Biochemist: The target is a SnoaL-like protein from Pseudonocardiaceae: MVLDATTRTELLDLYGRYAQAIDANDGDRWIECWLPEATFVPGVGAATAGRPIVGHAQLRSFAERRPDDYPRARILTTNHTFEQASDHIAGRCYGLVVDVGGDRPELAAHVVYHDEIVRYEGRWCFRARRPEADVEHRRRS

The starting nanobody, numbered sequentially along its chain, is: EVQLVESGGGVVQPGGSLRLSCVASRIKKLPYIVAWYRQTPGNQRDWLATILRKGRTYYADSVKGRFTVSRDNAKNTVYLQMNSLRPEDTALYYCRDLERDYWGQGTLVTVSS

Predicted complex (target, then binder):
């Protein structure tokens, strides 16, 4: 079933609010993007890549502990597709991590996300976000 | 109702090896993202490893280098190969369907001399 344009626009806004909140390490704004018991499996760029995070408490901690006052990453998502599933909207998008802390912006990572999105208290929220990792994650050390 | 069934647990001496299996039952296909956890009495379940459909894996620092997760999509099975086992690896081991947020029943591993 094809989603209407209004719904698609609202979903894209969710992705924008998500990205801006996590880039600012703003746990309050970030958990508003998630159901209370949502599951997030971090992918590329995270020290905890692959480790499931469940619920607002763990999600808030993830956002607030992501490189302290480190504003050097920008998470960009694109190529969004949405399909209505039986009890959620299935989202798929490409995610890019850009490091803006050096002499020039550098592409640090690429990921494909598989998302479950539901209506909760009058807004769209992630129920789950899980990676399809196509790019080798690299660590400094 | 249980959709994943773990097996392969048992008693093993320190330094030994075991391979656990997690078979998708009562569902059509193995979830695209599966994790292994373990739990000791009175504690939360500890994440050990995650495997994605195309074989990408992630490991907790505590088991990296000793445990290997793999999957056989044709057999709807995920494996956890545990080497160099230590007494602190004694636990109930679970596989978890991260796509549907569902747990198996667990299989007990005891490491003792």
């Amino acid at each position: 079933m094809v989603l209407d344009a209004t719904t698609r626009t609202e979903l894209l806004d969710l992705y924008g609010r998500y990205a801006q909140a996590i880039d600012a390490n703003d746990g309050d704004r970030w958990i508003e993007c998630w159901l209370p018991e949502a599951t997030f499996v971090p992918g590329v760029g995270a020290a905890t890549a692959g480790r499931p995070i469940v619920g607002h408490a763990q999600l808030r901690s993830f956002a607030e502990r992501r490189p302290d006052d480190y504003p050097r990453a920008r998470i960009l998502t694109t190529n969004h597709t949405f399909e209505q599933a039986s009890d959620h909207i299935a989202g798929r998008c490409y995610g890019l991590v850009v490091d803006v802390g050096g002499d020039r912006p550098e592409l640090a990572a690429h990921v494909v996300y598989h998302d479950e999105i539901v209506r909760y208290e009058g807004r769209w929220c992630f129920r789950a976000r899980r990676p399809e990792a196509d790019v080798e994650h690299r660590r400094r050390s | 109702e249980v959709q994943l069934v773990e097996s392969g647990g048992g008693v093993v001496q320190p330094g030994g090896s075991l391979r656990l299996s997690c078979v998708a039952s009562r569902i059509k296909k193995l979830p695209y993202i599966v994790a292994w956890y373990r739990q000791t009495p009175g504690n939360q379940r500890d994440w050990l490893a995650t495997i994605l459909r195309k074989g990408r894996t992630y490991y907790a620092d505590s088991v990296k280098g000793r445990f290997t997760v793999s999957r056989d999509n044709a057999k709807n099975t995920v494996y956890l190969q545990m080497n160099s086992l230590r007494p602190e690896d004694t636990a109930l081991y679970y596989c978890r369907d991260l796509e549907r947020d569902y747990w198996g029943q667990g299989t007990l591993v005891t490491v003792s001399s």

Structural biologist: However plausible they seem, all the structures and binding effects here are predicted, not measured.

Biochemist: What comes of changing the binder's glutamate 99 to valine, in CDR3?

Structural biologist: Glu99 only grazes the target's Glu116 and Arg130. The variant is a poorer predicted binder, so the starting sequence remains the working design. The nanobody docks differently, with Val99 against the target's Leu107. Perhaps the acid helps orient it near Arg130.

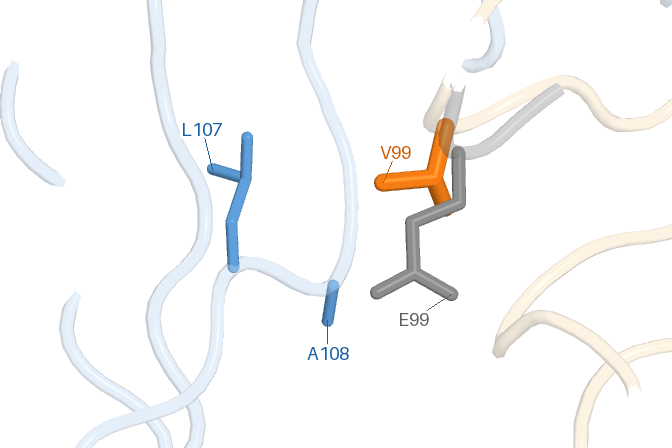
Glutamate 99 to valine near target Leu107 and Ala108, with the old binder overlaid on the new pose (old side chain gray, new orange, target blue). Here and below, any dashes link polar atoms that lie close in one sampled model; the text counts only contacts that most of the models share.

Biochemist: What about leucine 52 to histidine with arginine 56 to valine, both in CDR2?

Structural biologist: Leu52 rests on the target's Pro131 and Glu132, while Arg56 skims Ala133 through Glu136. Predicted affinity decreases sharply, and no reliable pose emerges. Polar histidine may suit the proline surface less than leucine does, but the two effects can't be separated.

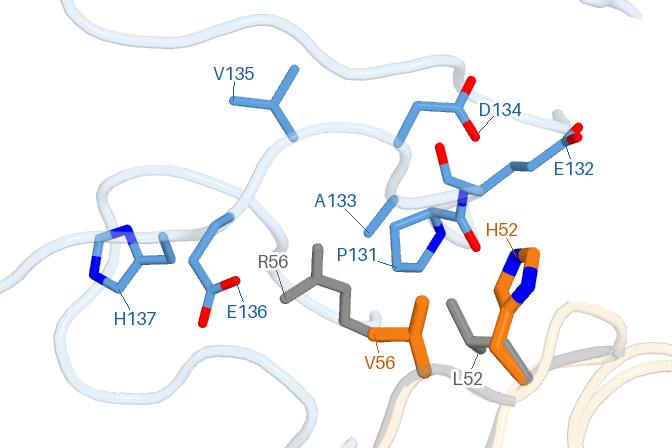
Leucine 52 to histidine and arginine 56 to valine, overlaid on the earlier pose beside target Pro131 through His137.

Biochemist: And arginine 56 to threonine with leucine 98 to valine?

Structural biologist: Arg56 has only those light contacts. Leu98, in CDR3, lies against the target's Pro52 and makes a backbone hydrogen bond to its Arg130. This is a much better predicted binder and becomes the working design.

Thr56 brushes the target's Glu132 through Asp134. Val98 gives up the hydrogen bond but meets both Thr39 and Pro52. The binder's Tyr58 gains contact with Pro131 and its Glu99 forms a salt bridge with Arg130, though its Tyr32 leaves His114. Shorter side chains may let the surfaces settle together, but neither mutation can take sole credit.

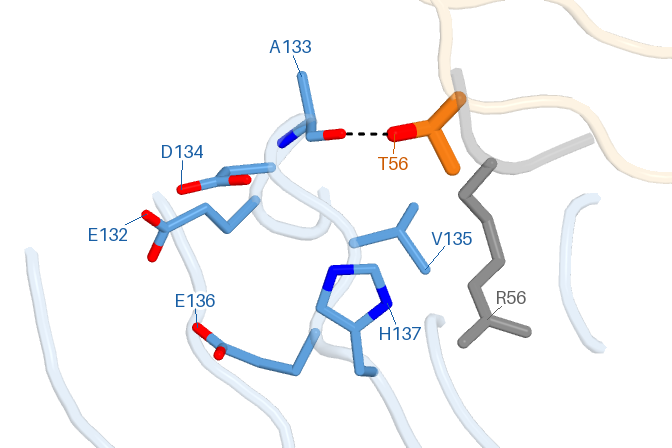
Arginine 56 to threonine beside target Glu132 through His137.

Biochemist: Suppose we then change valine 98 to arginine?

Structural biologist: Val98 sits against the target's Thr39 and Pro52. The variant is a far poorer predicted binder, with no dependable pose, so valine stays. A long, charged side chain probably fits badly on this small, largely nonpolar patch.

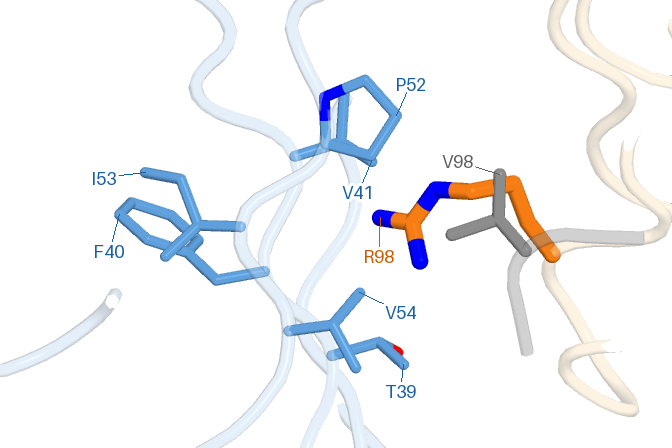
Valine 98 to arginine, overlaid on the earlier pose near target Thr39, Val41 and Pro52.

Biochemist: How does tyrosine 32 to glutamate fare, in CDR1?

Structural biologist: Tyr32 leans on the target's Arg130. Predicted affinity increases, and Glu32 joins the working design. It keeps that contact and adds a salt bridge, although the binder's Val98 slips off Thr39. A second acid paired with the positive Arg130 likely explains the gain.

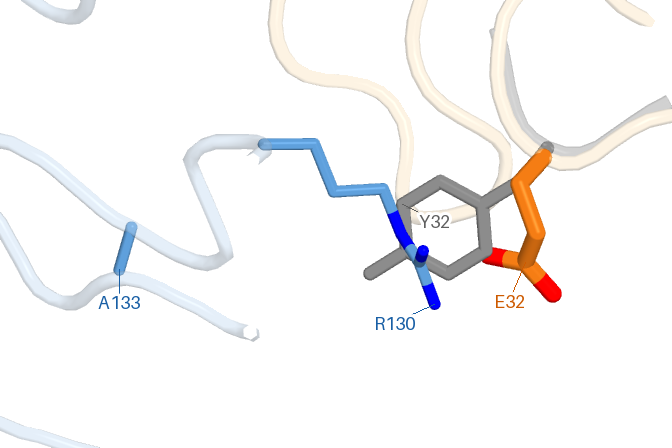
Tyrosine 32 to glutamate beside target Arg130 and Ala133.

Biochemist: What happens with tyrosine 58 to valine, in CDR2?

Structural biologist: Tyr58 spans the target's Ala49, Gly50 and Pro131. Here predicted affinity decreases steeply, so tyrosine is kept. Valine reaches only Gly50, apparently too short to bridge the loop and the neighboring strand as the ring does.

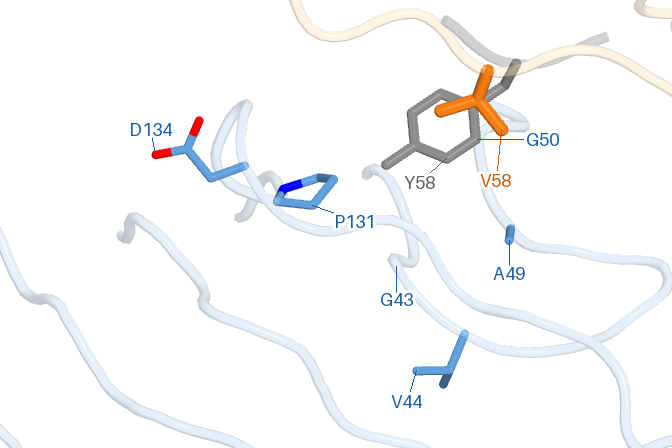
Tyrosine 58 to valine near target Ala49, Gly50 and Pro131.

Biochemist: And valine 98 to threonine?

Structural biologist: In the working design, Val98 touches the target's Pro52. The result is a much poorer predicted binder. Thr98 holds that contact and adds a backbone hydrogen bond with the target's Thr39, but the binder's Asp101 now approaches the like-charged Glu37. Threonine is about valine's size, so the cost may come from placing a hydroxyl on a nonpolar patch, or from that repulsion.

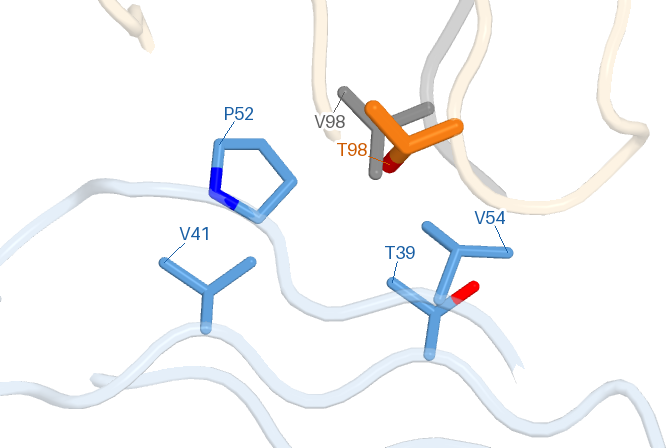
Valine 98 to threonine among target Thr39, Val41, Pro52 and Val54.

Biochemist: What does valine 98 to arginine do with Glu32 present?

Structural biologist: It again replaces a valine lying on the target's Pro52. Predicted affinity decreases greatly, and once more no pose can be trusted. Size and charge presumably remain the obstacles, and Val98 stays.

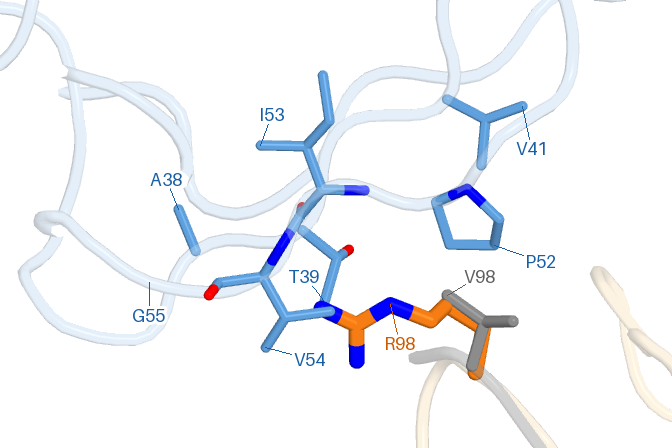
Valine 98 to arginine, overlaid on the earlier pose near target Thr39, Pro52 and Val54.

Biochemist: How about alanine 35 to tyrosine, in CDR1?

Structural biologist: Ala35 just reaches the target's Pro52. This variant is a far poorer predicted binder and is set aside. Tyr35 covers the target's Val41 and Pro52, and the binder's Thr50 and Val98 gain packing against Gly50 and Val54, respectively. However, its Ile33 loses Val41, and its Glu32 loses Arg130 entirely. The bulky ring seems to displace more valuable contacts than it creates.

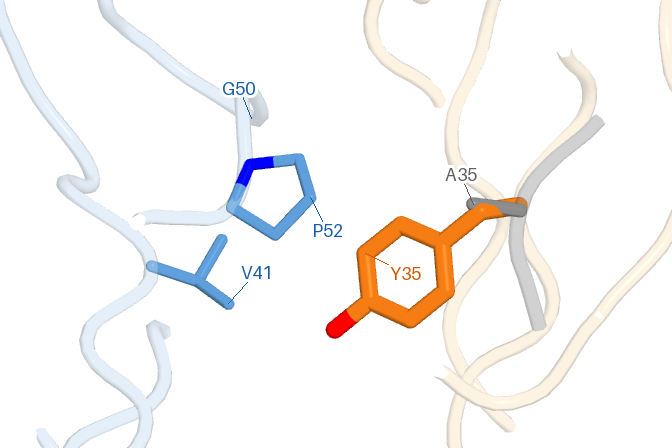
Alanine 35 to tyrosine near target Val41, Gly50 and Pro52.

Biochemist: What of isoleucine 33 to tyrosine, in the same loop?

Structural biologist: Ile33 nestles against the target's Val41 and Arg130. Predicted affinity decreases, leaving the working design as it is. Tyr33 touches the same pair, but the binder's Glu99 loses its salt bridge to Arg130, possibly because the ring crowds the site.

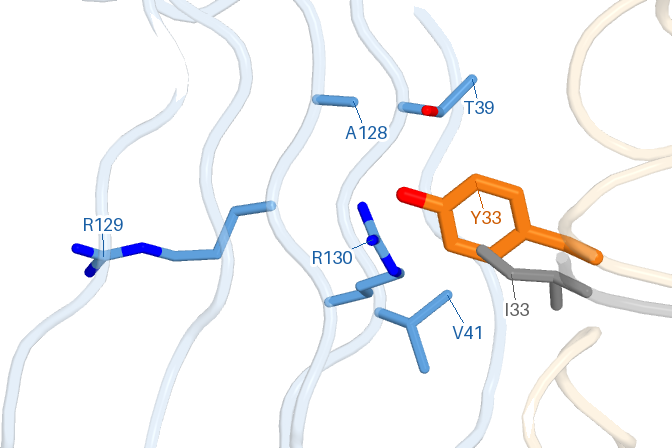
Isoleucine 33 to tyrosine near target Thr39, Val41 and Arg130.

Biochemist: And isoleucine 33 to valine?

Structural biologist: Starting from those same Val41 and Arg130 contacts, this gives a better predicted binder, and Val33 is carried forward. It retains both, while the binder's Val98 regains Thr39 and its Glu99 now packs against Arg130. One less carbon may let CDR3 sit closer, which would also fit tyrosine's result.

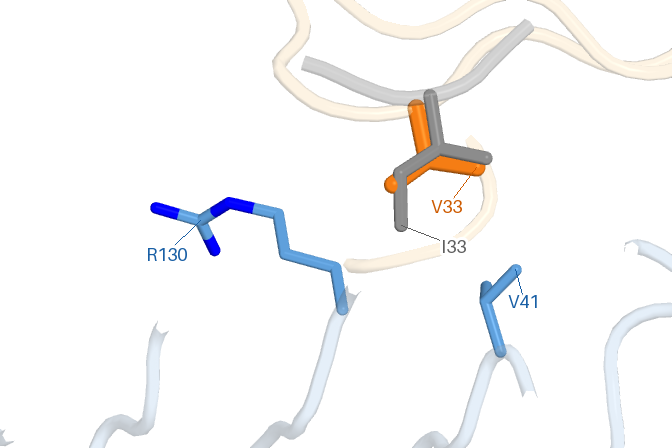
Isoleucine 33 to valine beside target Val41 and Arg130.

Biochemist: What follows from alanine 35 to valine with threonine 56 to leucine?

Structural biologist: Ala35 lightly touches the target's Pro52, and Thr56 its Glu132 and Asp134. Predicted affinity is essentially unchanged, so neither mutation is adopted. Val35 presses on Pro52, Leu56 lies along Pro131 through Ala133, and the binder's Leu52 reaches Arg130, but its Val98 loses Thr39. The gains and the loss may simply cancel.

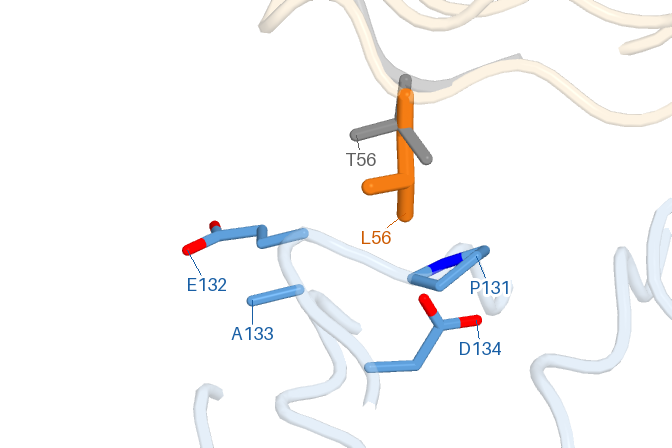
Threonine 56 to leucine beside target Pro131 through Asp134.

Biochemist: And threonine 50 to proline with arginine 96 to glycine?

Structural biologist: Thr50, in CDR2, hydrogen-bonds to the backbone of the target's Gly50. Arg96, in CDR3, rests on its Val54. Predicted affinity decreases drastically, with no credible pose, so both residues stay. Proline cannot donate a hydrogen bond and glycine has no side chain to pack. Either could be responsible, or could disturb the nanobody's fold.

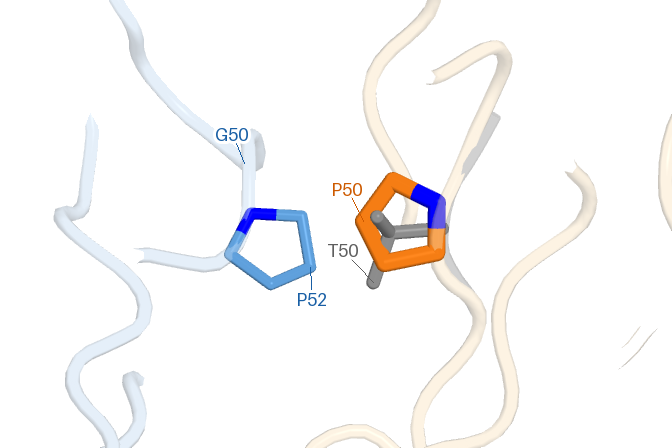
Threonine 50 to proline, overlaid on the earlier pose near target Gly50 and Pro52.

Biochemist: What about leucine 52 to methionine with valine 98 to methionine?

Structural biologist: Leu52 contacts the target's Pro131, and Val98 its Thr39 and Pro52. The pair makes a much poorer predicted binder and is dropped. Met52 extends to the target's Val41, while Met98 keeps only Pro52. The binder's Val33 loses Val41 and its Glu32 loses the salt bridge, although Glu99 moves away from the like-charged Glu116. The longer chains may unsettle the packing, but I can't say which matters more.

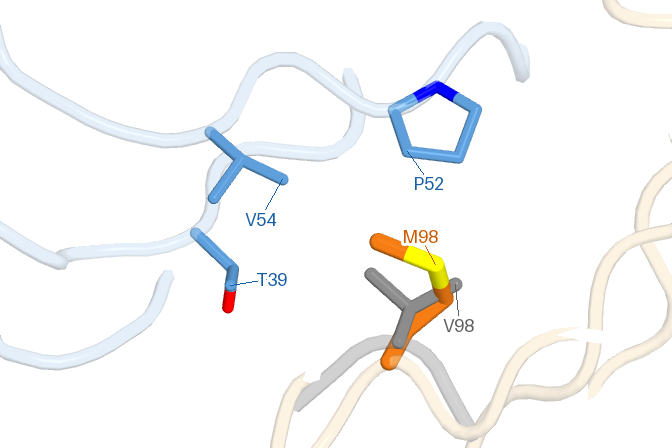
Valine 98 to methionine near target Thr39, Pro52 and Val54.

Biochemist: How does threonine 56 to tyrosine do?

Structural biologist: Thr56 grazes the target's Glu132 and Asp134. The variant is a comparable predicted binder, so threonine remains. Tyr56 lies on the target's Ala133, while the binder's Val98 loses Thr39. As with leucine, extra packing at this edge seems to bring no net benefit.

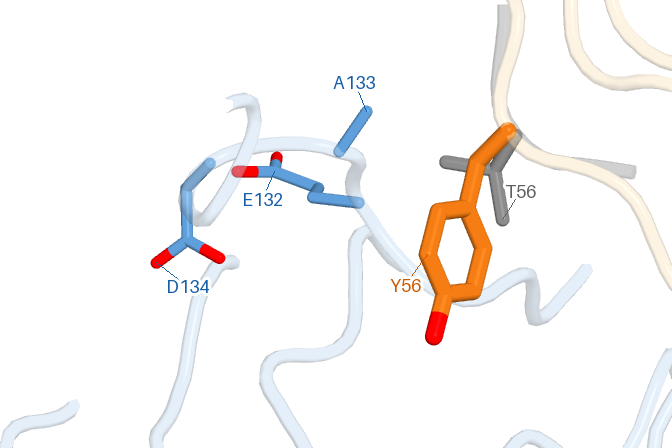
Threonine 56 to tyrosine beside target Glu132, Ala133 and Asp134.

Biochemist: Which design comes out best overall?

Structural biologist: The one combining tyrosine 32 to glutamate, isoleucine 33 to valine, arginine 56 to threonine and leucine 98 to valine. It is a far better predicted binder than the start, with a confidently modelled interface.

Its sequence is: EVQLVESGGGVVQPGGSLRLSCVASRIKKLPEVVAWYRQTPGNQRDWLATILRKGTTYYADSVKGRFTVSRDNAKNTVYLQMNSLRPEDTALYYCRDVERDYWGQGTLVTVSS

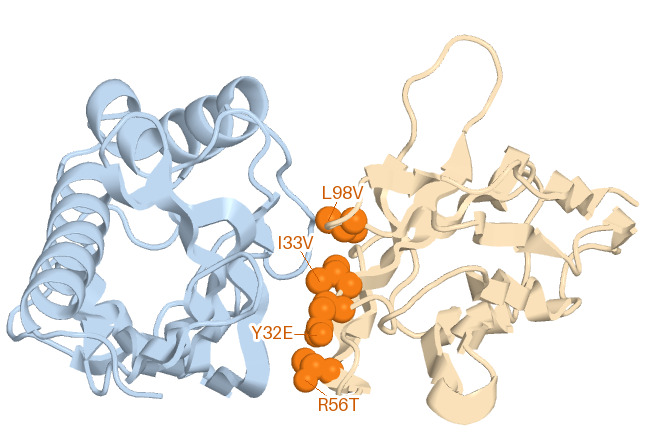
The whole final complex, with the target pale blue, the binder pale orange and side chains that differ from the start as orange spheres.

Biochemist: So what does this target want from a binder?

Structural biologist: The predictions favor acids at binder positions 32 and 99 around the target's Arg130, even with its Glu116 nearby. They favor compact, nonpolar valines at 33, against Val41 and Arg130, and at 98, against Thr39 and Pro52. Position 58 suits a ring that spans Ala49, Gly50 and Pro131.

The best design also keeps framework Trp47 on the target's Gly50 through Pro52, Thr50 bonded to the Gly50 backbone, Leu52 on Pro131 and Arg96 on Val54, though none of these is tested alone. Binder position 56 appears tolerant. The predictions argue against bulky rings at 33 or 35, polar or charged side chains at 98, shrinking Tyr58, and added contacts that cost a salt bridge to the target's Arg130.